The target is Ribonuclease P protein component 4, from Thermoprotei.

Target sequence: MPKSKLSVLREIARERIILLYKLAVERARKGDHVLARRYVEIMLKISAKARVKPPRYIRRGYCRSCKIPLIPGVTSRVRVRSKGSVTRVVVSCLACGWMRRYVVKT

Starting binder sequence: DEEEEEEEIIEKLEKIKRRLLKLFWKLMFPFGMSKSELSIMEQNLDNIRKEFEEIVRKAKKSSRKIRRLKREITHLFILVRRMLKDVLKELQ

The two are predicted to dock like this:
């Protein structure tokens, strides 16, 4: 019974996390950055309290600094940088300047 | 002439790079993607790979810029395939 109840609670938390991220993206696309950030913040509080990681696509989909959803051409920009045998795909937050780097080397 | 041929190769490689970046962006927002849409994306990625290999095979002599583009495109393939795998796993 406790195992089944805990499993249900975590499933509900995951569903709410996904929904809140969707709402955040919708608000950011309409230019409502304040509400978009608020949805991401609520999502993160639920994730922490329930100990449920958001899916990877959500974890990479918001700015770690200002919590705005990273939307191509709207709130974020991508650039490819290479040096020697290393390539970096740099995703920048246009709202606050925070960057995330995907590093690939061979 | 050789400069014109080199510029054509560079243009083709830049186009491939842009197509891979478009896939990168789509995988950042996989909402509403069905398994059939992801299968289409896998086919598109395979078609881009075939085009890239053809360009590389024909470009026997490579400038520094062409070598850099080839490396960047190879690395973008690795990144995009990794992201596609993550999305497929998360949408199961």
């Amino acid at each position: 019974m406790p195992k089944s109840k805990l499993s249900v609670l975590r499933e509900i938390a995951r569903e709410r996390i996904i929904l809140l991220y969707k709402l955040a993206v919708e608000r950011a696309r309409k230019g409502d950055h304040v509400l978009a950030r608020r949805y991401v913040e609520i999502m993160l509080k639920i994730s922490a309290k329930a100990r449920v990681k958001p899916p990877r696509y959500i974890r990479r989909g918001y700015c770690r600094s200002c919590k705005i959803p990273l939307i191509p051409g709207v709130t974020s920009r991508v650039r490819v940088r290479s040096k020697g045998s290393v390539t970096r795909v740099v995703v920048s937050c246009l709202a606050c300047g925070w960057m995330r780097r995907y590093v690939v080397k061979t | 002439d050789e400069e014109e041929e080199e510029e054509e190769i560079i243009e083709k490689l830049e186009k491939i790079k842009r197509r891979l970046l478009k896939l990168f962006w789509k995988l950042m927002f996989p909402f509403g993607m069905s398994k059939s849409e992801l299968s289409i994306m896998e086919q598109n990625l395979d078609n881009i790979r075939k085009e890239f290999e053809e360009i590389v095979r024909k470009a026997k002599k490579s400038s520094r810029k062409i070598r850099r583009l080839k490396r960047e495109i190879t690395h973008l393939f690795i990144l995009v395939r990794r992201m596609l795998k993550d999305v497929l796993k998360e949408l199961q």

All structures and binding effects described here are predicted by computation, not measured by experiment.

The mutant p.Glu72Asn, in the binder's third helix, is disfavored by the calculation relative to the starting design, our initial baseline. Asparagine keeps glutamate's hydrogen bond to target Ser82 and its contact with target Val80. It no longer packs against the serine, perhaps because it is shorter.

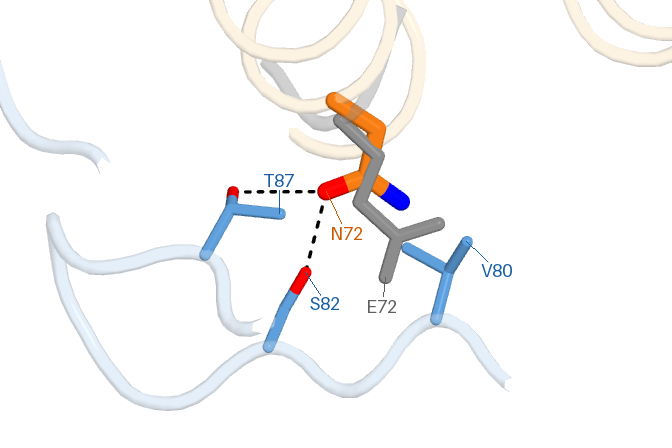
Binder p.Glu72Asn near target Val80, Ser82 and Thr87, with the old side chain gray, the new one orange and target residues blue. In every panel, a dashed line is a polar contact in that particular model; only those that persist from model to model count as bonds in the text.

In the first helix, p.Phe24Gln is strongly disfavored. The phenylalanine rests on target strand residues Val78, Val89, Val91 and Tyr102, whereas the mutant yields no reliable model of the complex. A polar amide is probably a poor substitute for a ring on this hydrophobic surface.

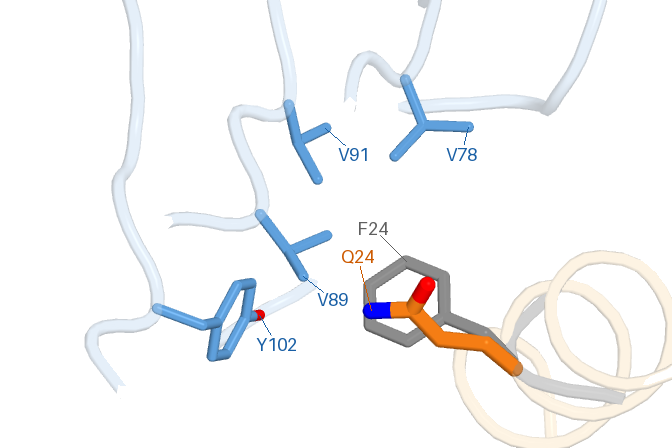
Binder p.Phe24Gln, overlaid on the baseline pose, with target Val78, Val89, Val91 and Tyr102.

Combining p.Leu21Trp, p.His75Gln and p.Glu90Lys gives a heavily disfavored mutant that cannot be placed with confidence. In the baseline, binder Leu21 touches target Val80, binder His75 hydrogen-bonds to target Thr87 and Thr106, and binder Glu90 forms a salt bridge with target Arg14. Lysine might repel that arginine, but the replacements' effects cannot be separated.

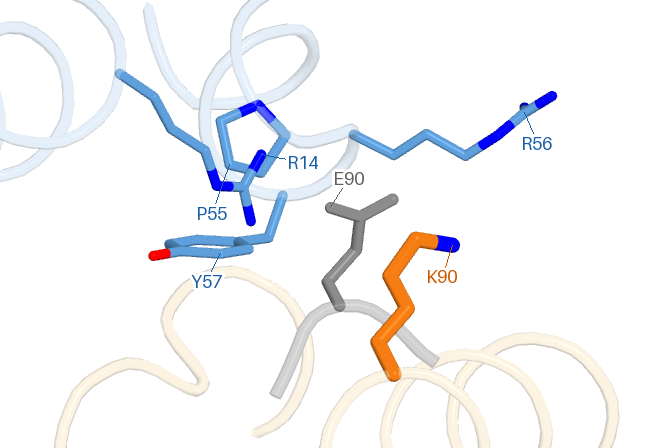
Binder p.Glu90Lys, overlaid on the baseline pose, with target Arg14, Pro55, Arg56 and Tyr57.

The calculation disfavors p.Ile78Lys, in the third helix. Isoleucine packs against target Val104, while lysine only grazes target Lys105. Trading a hydrophobic contact for a positive charge near another is a plausible cause.

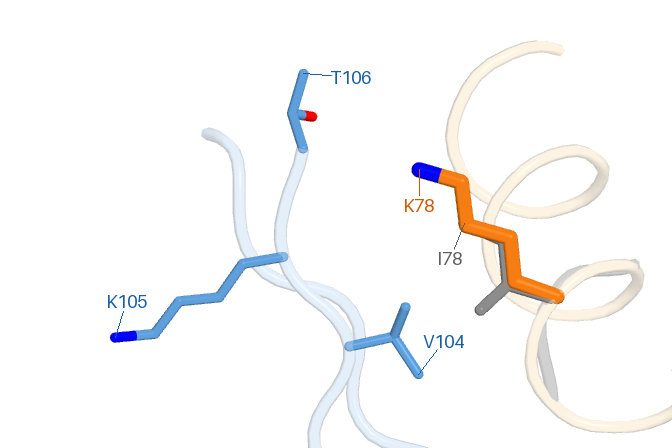
Binder p.Ile78Lys beside target Val104, Lys105 and Thr106.

The mutant carrying p.Phe31Ile, p.Asp86Trp and p.Glu90Lys is strongly disfavored, and its binding position is uncertain. It removes a binder loop ring that lies against target Tyr21, Lys22 and Tyr57, along with acidic groups beside target Arg56 and Arg14. Losing either aromatic packing or charge complementarity could be responsible.

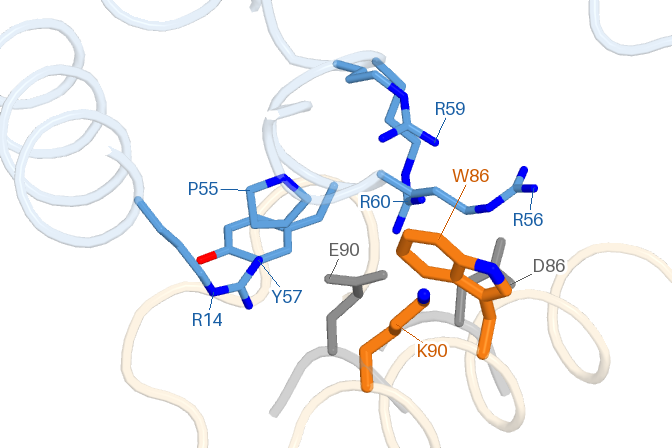
Binder p.Asp86Trp and p.Glu90Lys, overlaid on the baseline pose, near target Arg14, Arg56, Arg59 and Arg60.

With p.His75Arg, the binder is sharply disfavored by the calculation. Histidine sits against target Thr87, Val104, Lys105 and Thr106, but arginine gives no dependable pose. The site may lack room for so long a side chain, or tolerate its charge poorly.

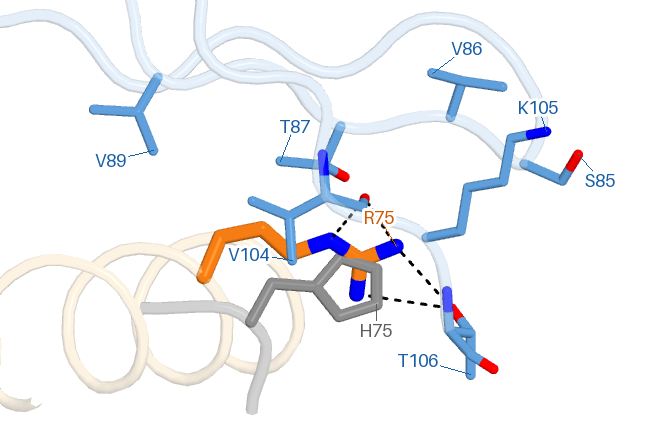
Binder p.His75Arg among target Thr87, Val104, Lys105 and Thr106.

At the same position, p.His75Ala is favored and becomes the baseline. Alanine gives up histidine's hydrogen bonds but still packs on target Thr87 and Val104. Binder Thr74 now reaches target Thr106, binder Leu76 meets target Val89, and binder Glu90 hydrogen-bonds to the backbone of target Arg56, although the first helix sheds some contacts. A small residue may let the third helix settle better, which would also fit the results with arginine and, less directly, glutamine.

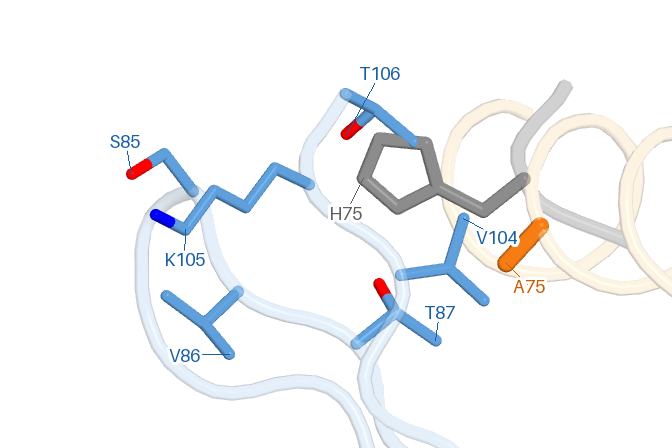
Binder p.His75Ala near target Thr87, Val104, Lys105 and Thr106.

The first-helix replacement p.Trp25Arg is disfavored. Tryptophan covers target Pro72 and Val78, whereas arginine retains only the proline. Nearby contacts shift, and binder Met28 leaves target Arg60. The broad indole ring seems better suited to this nonpolar patch than a flexible, charged chain.

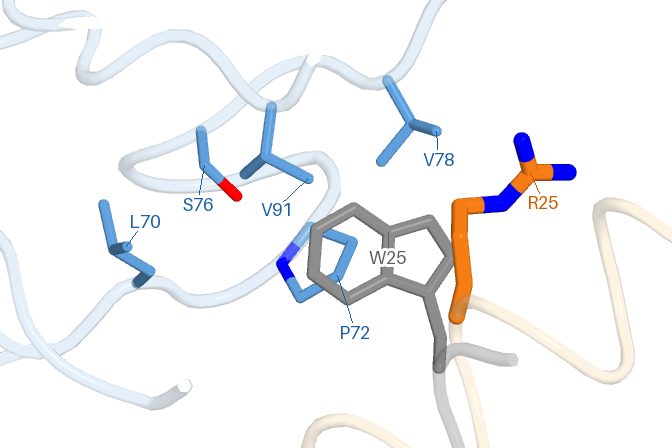
Binder p.Trp25Arg with target Leu70, Pro72 and Val78.

Together, p.Phe29Ile, p.Glu72Ala and p.Leu76Ala are disfavored by a wide margin. In the binder loop, isoleucine keeps phenylalanine's contacts with target Val25 and Ile71 but loses target Tyr21 and Leu70. Binder Ala72 still touches target Val80, while binder Ala76 lacks leucine's contacts with target Val80 and Val89. Reduced hydrophobic coverage is a likely explanation, though no single replacement can be blamed.

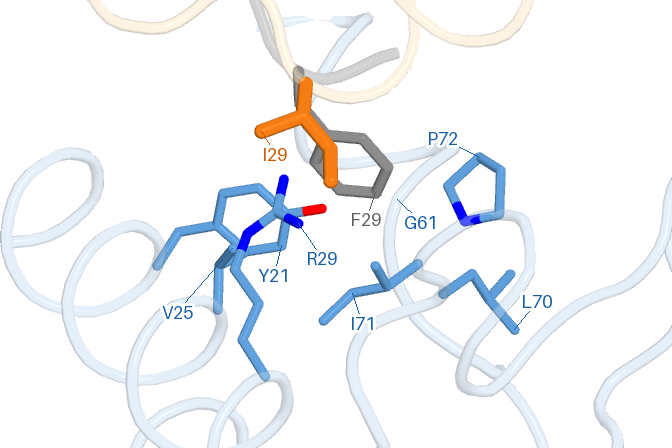
Binder p.Phe29Ile near target Tyr21, Val25, Leu70 and Ile71.

The calculation favors the combination of p.Gly32Glu, p.Leu79Val and p.Met83Phe, which is carried forward as the baseline. Where the loop glycine made no lasting contact, glutamate forms a salt bridge with target Arg29. In the third helix, valine preserves leucine's packing on target Val89 and Tyr102. Phenylalanine lies against target Arg60, as methionine did, and adds a backbone hydrogen bond to it and packing on target Tyr102. Charge pairing and fuller packing may both help, but neither is tested alone.

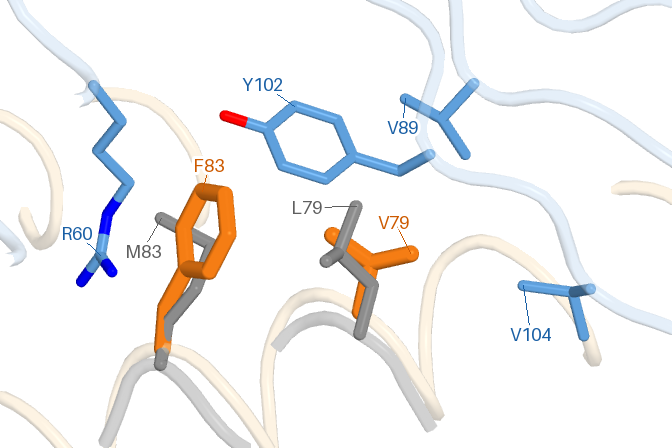
Binder p.Leu79Val and p.Met83Phe with target Arg60, Val89, Tyr102 and Val104.

The mutant p.Arg71Asn is neither favored nor disfavored, so the baseline stays. This third-helix arginine only brushes target Ser82, Thr87 and Thr106, and asparagine packs on the last of these. The position appears peripheral.

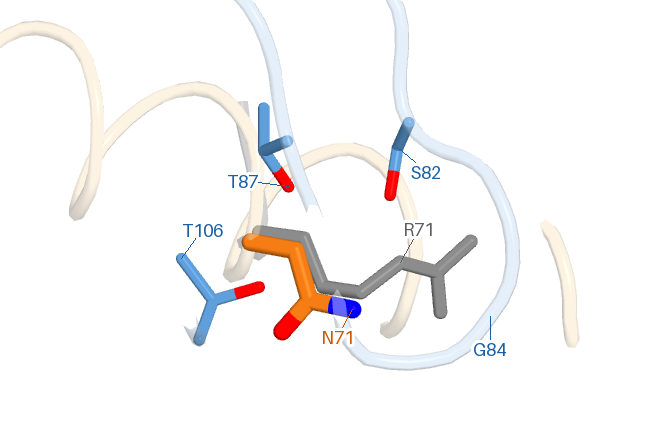
Binder p.Arg71Asn near target Ser82, Thr87 and Thr106.

Introducing p.Gln43Glu, p.Lys89Glu and p.Glu90Asp leaves the prediction essentially unchanged. Binder position 43, in the second helix, makes no steady target contact with either side chain. Binder Glu89, unlike the lysine before it, forms a salt bridge with target Arg56, as does binder Asp90. The contacts do not explain why these pairings bring no gain.

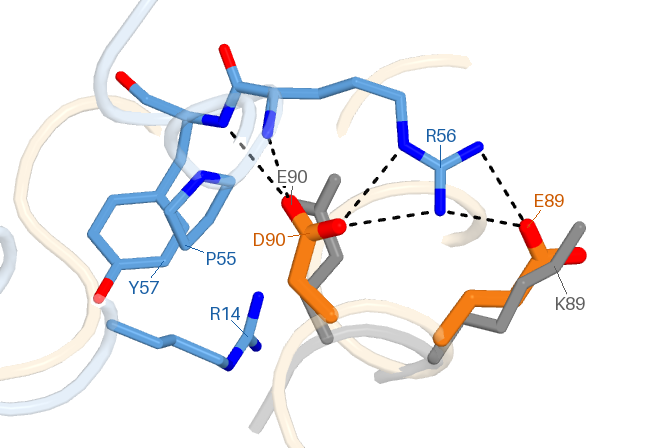
Binder p.Lys89Glu and p.Glu90Asp with target Arg14, Pro55, Arg56 and Tyr57.

On its own, p.Glu90Asp is also about neutral. Both acids pack on target Pro55, Arg56 and Tyr57 and hydrogen-bond to the backbone of the latter two, and aspartate adds a salt bridge to the arginine. Either length seems to serve, and glutamate is retained.

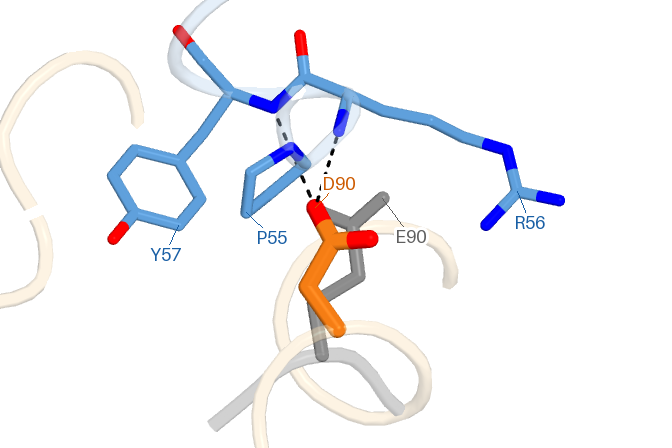
Binder p.Glu90Asp beside target Pro55, Arg56 and Tyr57.

The loop replacement p.Pro30Tyr is strongly disfavored. Proline packs on target Tyr57, but the new tyrosine finds no stable partner. Binder Glu32 also loses its salt bridge to target Arg29, and binder Glu90 its hydrogen bond to target Tyr57. Proline's rigid backbone may hold the loop in a shape that supports these contacts.

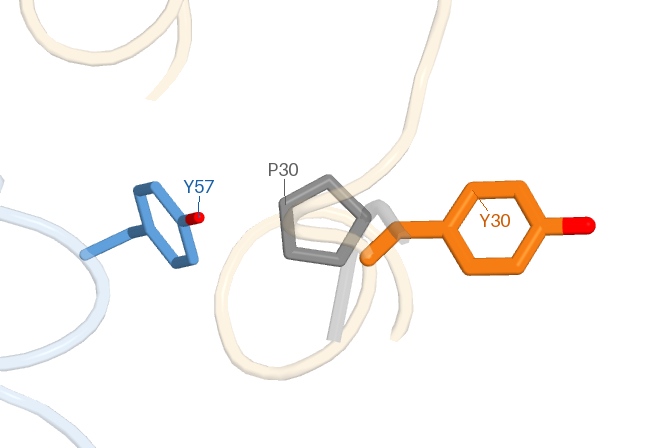
Binder p.Pro30Tyr beside target Tyr57.

Joining p.Arg71Asn, p.Lys89Glu and p.Glu90Asp makes no appreciable difference to the calculation, and the baseline stands. As before, the asparagine meets target Thr106 and both acids pair with target Arg56. Changes that were neutral apart do not add up to an advantage here.

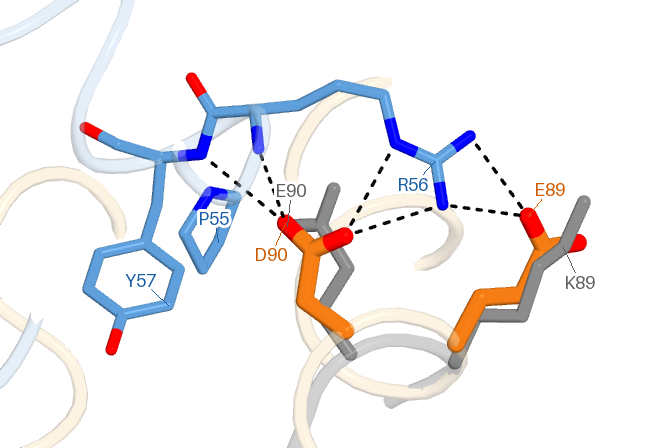
Binder p.Lys89Glu and p.Glu90Asp near target Pro55, Arg56 and Tyr57.

A mutant bearing p.Ile9Thr, p.Phe29Gly and p.Arg82Lys is heavily disfavored. Binder positions 9 and 82 have no steady target contact before or after. Glycine loses phenylalanine's packing on target Val25 and Ile71, while binder Phe31 parts from target Tyr57 and binder Glu32 from target Arg29. The missing ring and a looser loop are the likeliest causes, although the other replacements could affect the binder's fold.

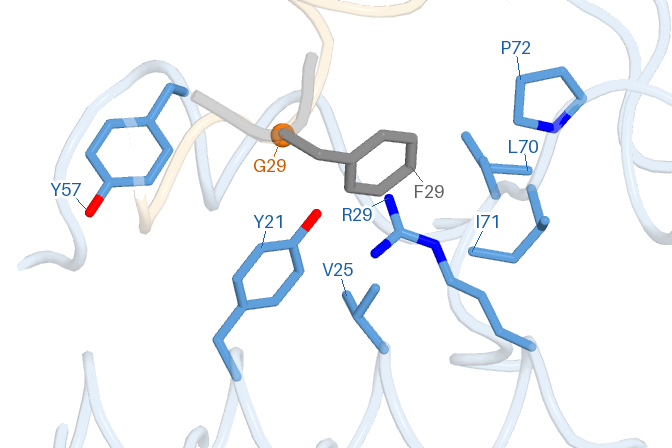
Binder p.Phe29Gly near target Tyr21, Val25, Tyr57 and Ile71.

The best design overall carries p.Gly32Glu, p.His75Ala, p.Leu79Val and p.Met83Phe. It is strongly favored over the start, and its interface is predicted with confidence.

Final binder sequence: DEEEEEEEIIEKLEKIKRRLLKLFWKLMFPFEMSKSELSIMEQNLDNIRKEFEEIVRKAKKSSRKIRRLKREITALFIVVRRFLKDVLKELQ

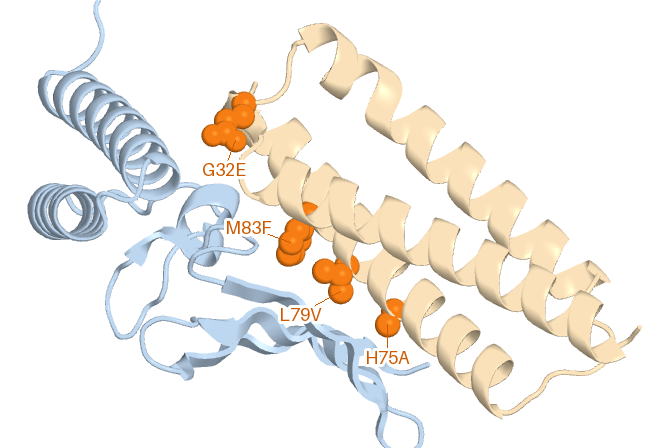
The final complex, with the target pale blue, the binder pale orange and side chains that differ from the start as orange spheres.

For this target, the predictions favor hydrophobic coverage of the strands around Val78, Val89, Val91, Tyr102 and Val104. On the binder, that means aromatic rings at Phe24 and Trp25, an aliphatic side chain at Ile78, and a small residue at position 75. Binder Val79 and Phe83 complete this surface, though they are supported only jointly with Glu32. In the binder loop, the predictions favor keeping Pro30 and probably the rings of Phe29 and Phe31, which face target Tyr21, Val25, Tyr57 and Ile71 between them. Binder Glu72 is preferred to asparagine.

Acidic residues at binder positions 32, 86 and 90 complement target Arg29, Arg56 and Arg60, but further salt bridges to that Arg56 bring no predicted benefit. The calculations argue against polar or positive side chains on the hydrophobic patches, arginine at binder position 75 and, less certainly, lysine at binder position 90 or a smaller residue in place of binder Phe29.